The binder, a nanobody, covers a largely helical patch and the adjoining loops on a response regulatory domain-containing protein from a Verrucomicrobiota bacterium. All structures and effects described here are computed predictions, and none has been measured.

Target sequence: MSDHILVVDDEAPTRELLSIYFKRRGCTVSTASTGADALRLVNELPIHLVILDINLGEKASGLDLLEPIKKSRPNVPIILFSGIGLDEKTLQEARQKGAVGYLNKTQPLDQMWAEVQRALHV

Starting nanobody: EVQLVESGGGLVQPGGSLRLSCTTSTSLSDFNLMGWYRQAPGKQRELVASILIDDITNYADSMKGRFTISRDNARNTVFLEMNNLTTEDTAVYYCNAVSSGEDIKNLLYWGQGTQVTVSS

Predicted starting complex, target first:
């Protein structure tokens, strides 16, 4: 049974890239463009890991989804995903809310894969 | 200063064909993914086709078999061949590029769009 990754990002090209790439690595991939869709999918599907964009558009933050997702699925690791570096305050908030890792959107895809593999084995 | 310029749009009759081009100001190897999206008036922008840096392609279900994405690295150009067009294909078509992980100024680049109109 392949690992099932949920990619939450409001930008369609980013969802497309990660979907193609992780499927090529043998994963099942679902995508969500909003927090509401992400919460619905994490409850409806056998999600093994969530990649969660911090910036979900002008009015939404992925940080606000950490606690609801962890409350619904405490054993599902959540990796944050951002196009810019995070300051220490934001990283502390993320860890307290249950994130297990962080990906920079500009890093090489192989490094993203290594972080996903690490989180799946935790 | 990465720029994407689309061309090849226009007016075509139903059943007709068009070839869209997207030329980039830098090497195509600077991008992990390039793709075509379209937006009809009052609709959300939707995926049409995408091509990975290693030439793996993907298509939205409704375009499968009618549209073909390809690229020419020597010309820094990505193409969309569109066949058997219907009025429902009328939209502005946008080229998109996703950066390959160098510290480039932006993750995503969009072209200005090219209009495709399918009408009798």
């Amino acid at each position: 049974m392949s690992d099932h990754i949920l990619v939450v990002d409001d930008e369609a090209p980013t969802r497309e890239l990660l979907s193609i790439y992780f499927k090529r690595r043998g994963c099942t991939v679902s995508t969500a463009s909003t927090g509401a869709d992400a919460l619905r999918l994490v409850n409806e599907l056998p999600i093994h890991l969530v990649i969660l964009d911090i910036n979900l558009g002008e009015k939404a933050s992925g940080l606000d989804l950490l606690e609801p997702i962890k409350k619904s699925r405490p054993n599902v690791p959540i990796i944050l995903f951002s196009g810019i570096g995070l300051d220490e305050k934001t990283l502390q908030e993320a860890r307290q809310k249950g994130a297990v890792g962080y990906l920079n959107k500009t890093q090489p895809l192989d490094q993203m894969w290594a972080e996903v593999q690490r989180a799946l084995h935790v | 200063e990465v720029q994407l310029v689309e061309s090849g749009g226009g007016l075509v009759q139903p059943g007709g064909s068009l070839r869209l081009s997207c030329t980039t100001s830098t090497s195509l190897s600077d991008f992990n993914l390039m793709g075509w999206y379209r937006q009809a008036p009052g609709k959300q922008r939707e995926l049409v086709a995408s091509i990975l840096i290693d030439d793996i392609t993907n298509y939205a279900d409704s375009m499968k078999g009618r549209f073909t994405i390809s690229r020419d690295n020597a010309r820094n150009t990505v193409f969309l061949e569109m066949n058997n067009l219907t009025t429902e294909d009328t939209a502005v078509y946008y080229c998109n590029a996703v950066s390959s992980g160098e510290d480039i100024k932006n993750l995503l680049y969009w072209g200005q769009g090219t209009q495709v109109t399918v009408s009798s």

Residues are numbered sequentially along each chain, not by an antibody scheme. The target patch combines nonpolar P13, L17, I20 and L109 with charged E11, E16, R24 and K105. Each mutant is made from, and compared with, the best design so far, called the template.

The first mutant pairs N32I in CDR1 with N58E in CDR2. In the template, N32 rests against target L17 and L109, and N58 hydrogen bonds to target E16. The predicted effect is strongly negative, and the mutations are dropped. The nanobody can no longer be placed reliably. Repulsion between the new glutamate and target E16 is plausible, but neither mutation is tested alone.

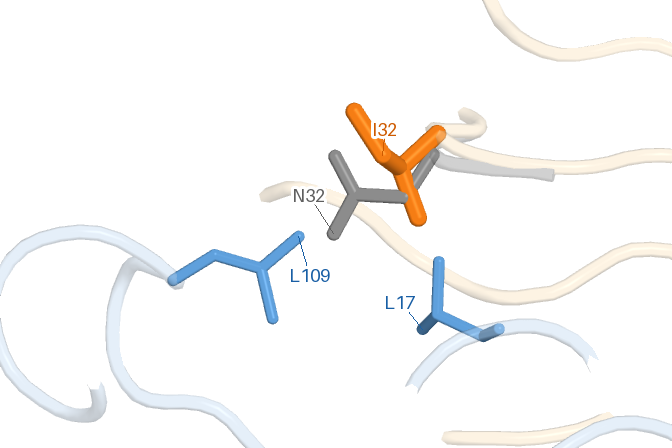
N32I is shown beside target L17 and L109, with the old side chain in gray, the new one in orange and target residues in blue. These views use one predicted model apiece and draw its polar contacts as dashes; a bond that most other predictions lack is treated as absent in the text.

L108G removes the CDR3 side chain that lies against target E11. It is predicted to weaken binding greatly and is not kept. No dependable binding mode emerges, possibly because glycine both gives up packing and loosens the loop.

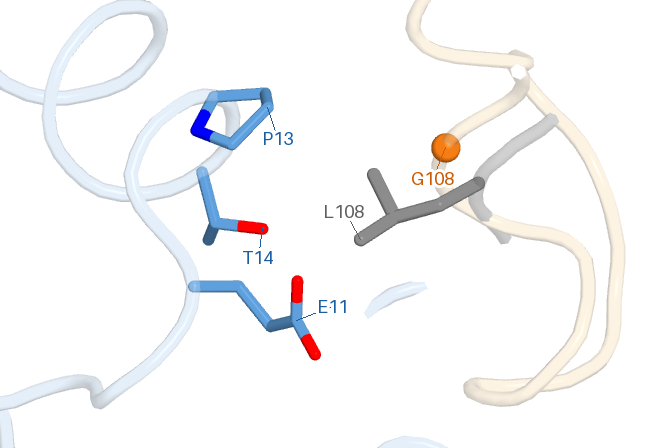
L108G is shown with target E11, P13 and T14.

N96Q and L107M alter two CDR3 residues that touch target P13 and K105, respectively. Together they have a large negative predicted effect, so the template stands. The modelled complex is too uncertain for contacts to explain the loss or assign it to either mutation.

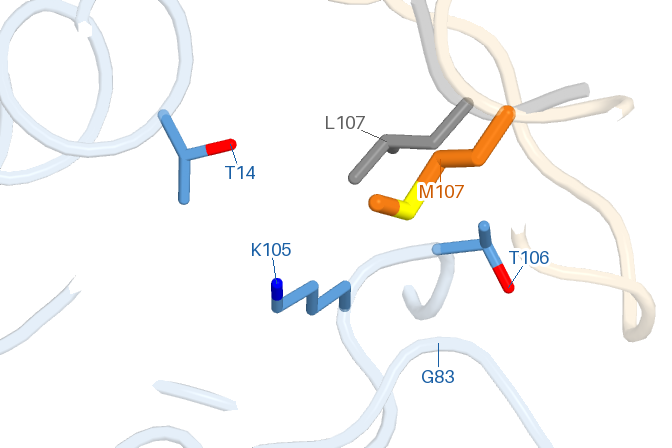
L107M is shown with target T14, G83, K105 and T106.

N58H replaces the CDR2 asparagine that hydrogen bonds to target E16. Predicted binding is essentially unchanged, and asparagine stays. Histidine preserves the hydrogen bond and lies against target E16 and I20, suggesting that another donor can serve here.

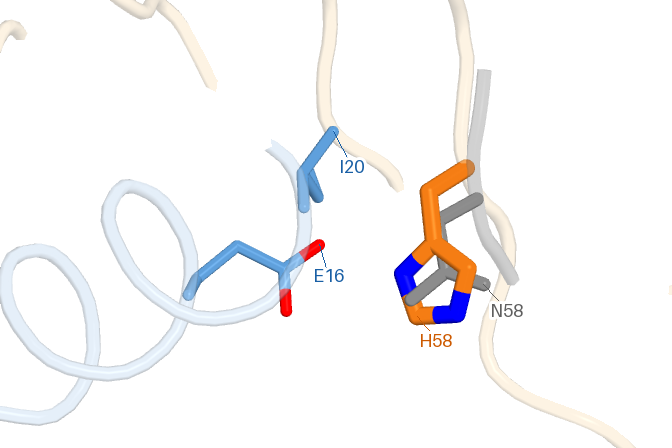
N58H is shown with target E16 and I20.

L107I moves the branch point of the CDR3 side chain next to target K105. The mutation is predicted to strengthen binding and enters the template. Isoleucine touches target G83 as well as K105. Elsewhere, binder L52 reaches target L109, and the backbone of binder G101 gains a hydrogen bond to target T106. Branching nearer the backbone may seat the loop more snugly.

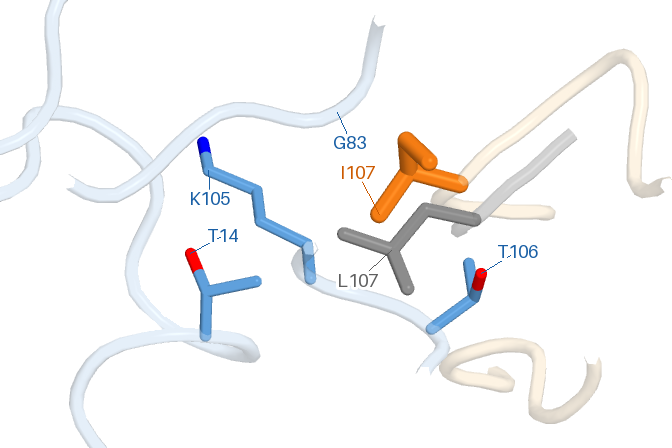
L107I is shown among target T14, G83, K105 and T106.

L52D puts a carboxylate in CDR2, where leucine contacts target I20, Y21 and L109. Predicted binding weakens sharply, and the template is retained. The mutant has no well-defined position on the target. A short, charged side chain probably pays to shed water against this nonpolar surface while offering little packing in return.

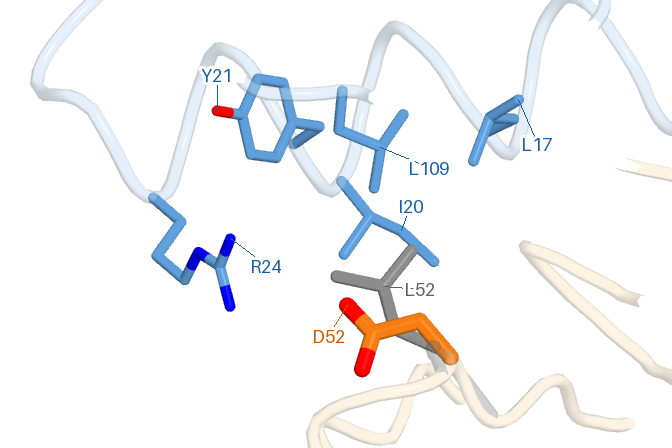
L52D is overlaid on the template's pose, with target L17, I20, Y21, R24 and L109.

S99G and S100P change adjacent CDR3 serines, of which S99 grazes target K105 and T106 and S100 grazes T106. The predicted effect is strongly negative, and neither is carried forward. Proline meets T106, glycine makes no stable contact, and binder V98 gains target L17. However, binder G101 loses a backbone-to-backbone hydrogen bond with target T106, and binder S50 and L52 lose their packing with target E16 and L109, respectively. The pair may reshape the loop enough to shift the wider interface.

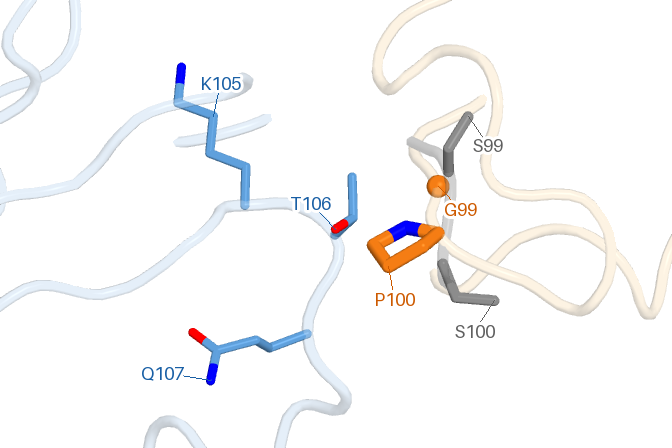
S99G and S100P are shown with target K105, T106 and Q107.

I56Y in CDR2 and I107Y in CDR3 replace two isoleucines, the former touching target R24 and the latter target G83 and K105. This mutant is predicted to strengthen binding and becomes the template. Y56 spans target I20 and R24, while Y107 lies against target T14 and K105. The hydrogen bonds from binder G101 to target T106 disappear, as does the contact of binder L52 with target L109. Broader packing by the rings may outweigh these losses, although their separate contributions are unknown.

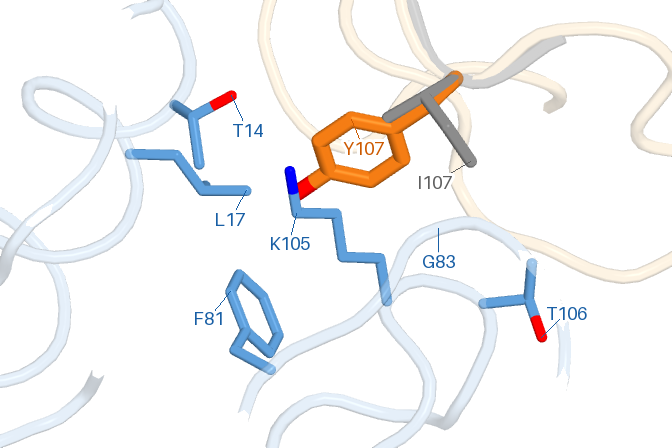
I107Y is shown with target T14, L17, F81, G83, K105 and T106.

L52M exchanges the CDR2 leucine that now touches only target I20. The predicted effect is positive, and methionine joins the template. It contacts target L17 as well as I20. A longer, flexible side chain that remains nonpolar seems to suit this surface, consistent with the poor result for aspartate.

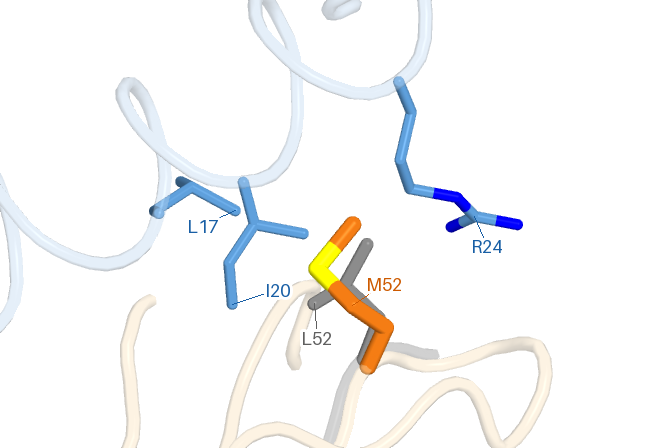
L52M is shown near target L17, I20 and R24.

L108F enlarges the CDR3 residue beside target E11. It is predicted to weaken binding and is set aside. Phenylalanine still meets E11, but binder V98 loses contact with target L17, so the ring may displace part of the loop.

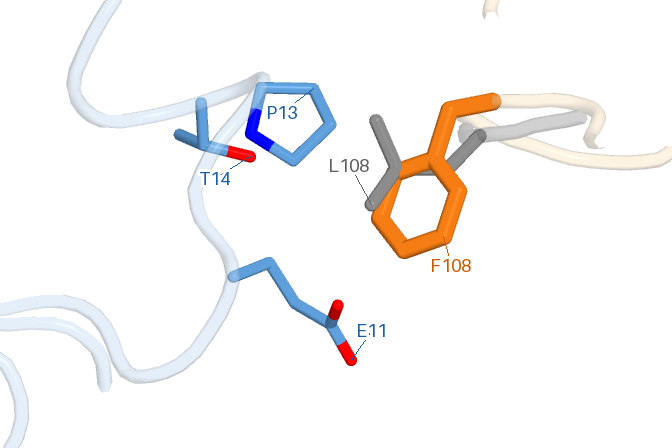
L108F is shown with target E11, P13 and T14.

L108V shortens the same leucine at target E11. The predicted effect is neutral, and leucine remains. Valine touches target E11 and P13, and binder framework residue Y37 picks up target A12. Taken with glycine and phenylalanine, this suggests a preference for a medium-sized aliphatic side chain.

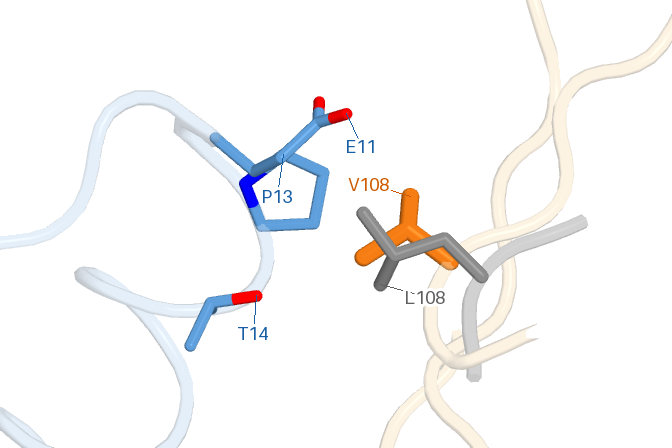
L108V is shown with target E11, P13 and T14.

Y56A removes the CDR2 ring that lies across target I20 and R24. Predicted binding weakens, so tyrosine is kept. Alanine only brushes R24, and binder S50 loses its packing against target E16. Bulk at this position appears useful, though the comparison does not show whether tyrosine itself improves on the original isoleucine.

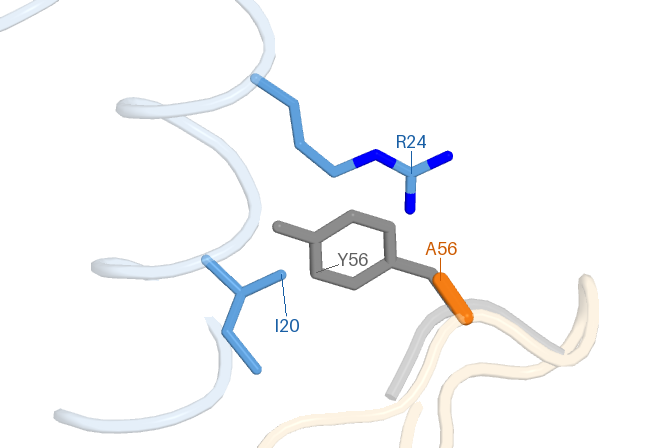
Y56A is shown beside target I20 and R24.

N96E introduces a charge where the CDR3 asparagine meets target P13. The predicted effect is negative, leaving the template as it was. Glutamate keeps that contact, and binder L108 also reaches P13. Binder Y37 gains packing and a hydrogen bond to the backbone of target A12, while binder S50 loses packing with target E16. The cost of holding a carboxylate against proline, on an already acidic stretch of the target, may exceed the value of the added contacts.

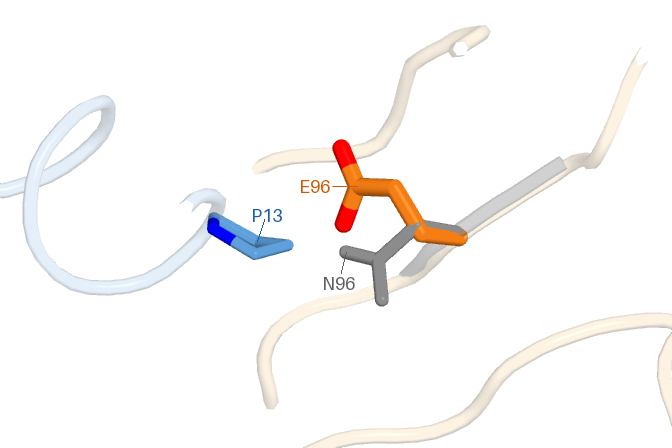
N96E is shown with target P13.

E102P changes a CDR3 residue that makes only glancing contact with target T106. Predicted binding stays about the same, and the mutation is not adopted. Proline is just as marginal a contact, which suggests that this side chain contributes little.

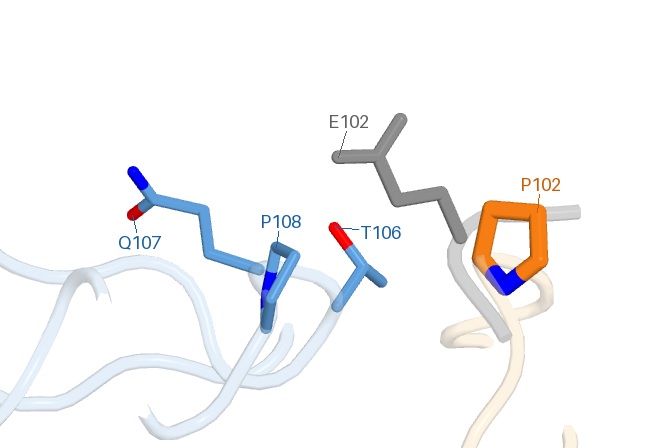
E102P is shown with target T106, Q107 and P108.

N96T and Y107R replace the CDR3 asparagine on target P13 and the tyrosine on target T14 and K105. The pair is predicted to weaken binding and is discarded. Threonine keeps P13, while arginine keeps K105 but loses T14. Binder Y37 and L108 gain the same contacts as with N96E. Losing the ring and placing a positive charge beside a lysine could be responsible, but threonine may also contribute.

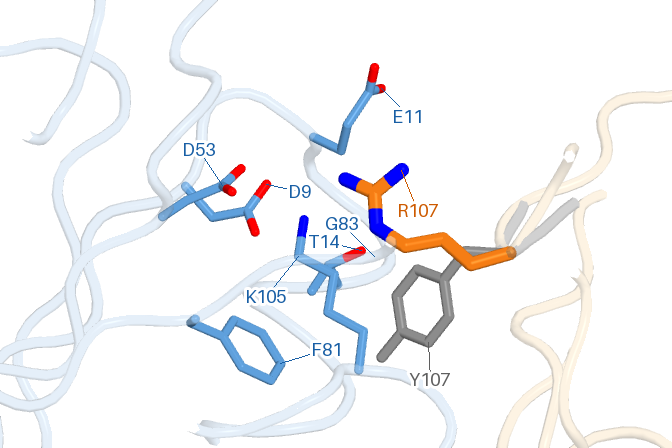
Y107R is shown with target D9, E11, T14, D53, F81, G83 and K105.

The best design carries L52M, I56Y and L107Y, the last reached by way of isoleucine. It is predicted to bind much more strongly than the starting nanobody, and its interface is modelled with confidence.

Final nanobody: EVQLVESGGGLVQPGGSLRLSCTTSTSLSDFNLMGWYRQAPGKQRELVASIMIDDYTNYADSMKGRFTISRDNARNTVFLEMNNLTTEDTAVYYCNAVSSGEDIKNYLYWGQGTQVTVSS

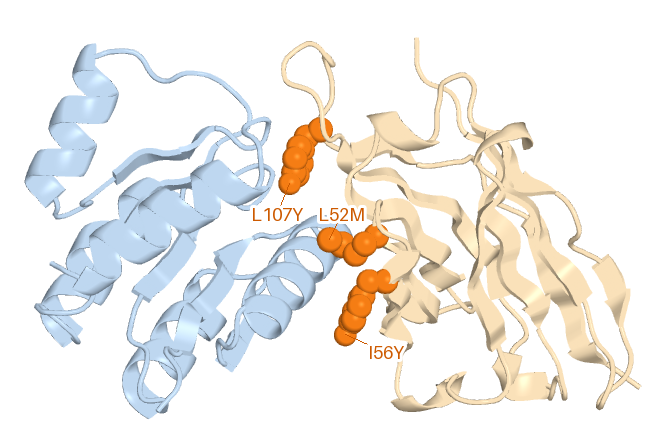
The final complex is shown with the target in pale blue, the binder in pale orange and the side chains that differ from the start as orange spheres.

The predictions favor a binder that covers the target's nonpolar helical surface and supplies polar partners around it. Binder Y37, N96, V98 and W110 surround target P13, while binder N32, L33, M52 and V98 cover target L17. Binder S50 and N58 hydrogen bond to target E16, and binder D54 forms a salt bridge with target R24.

On the binder, the preferred side chains are a flexible nonpolar one at 52, a hydrogen bond donor at 58, asparagine at 96 and a medium aliphatic one at 108, with tyrosines at 56 and 107 favored as a pair. The predictions argue against acidic residues at 52 or 96, alanine at 56, and glycine or phenylalanine at 108. They also disfavor the combinations N32I with N58E, N96Q with L107M, N96T with Y107R, and S99G with S100P.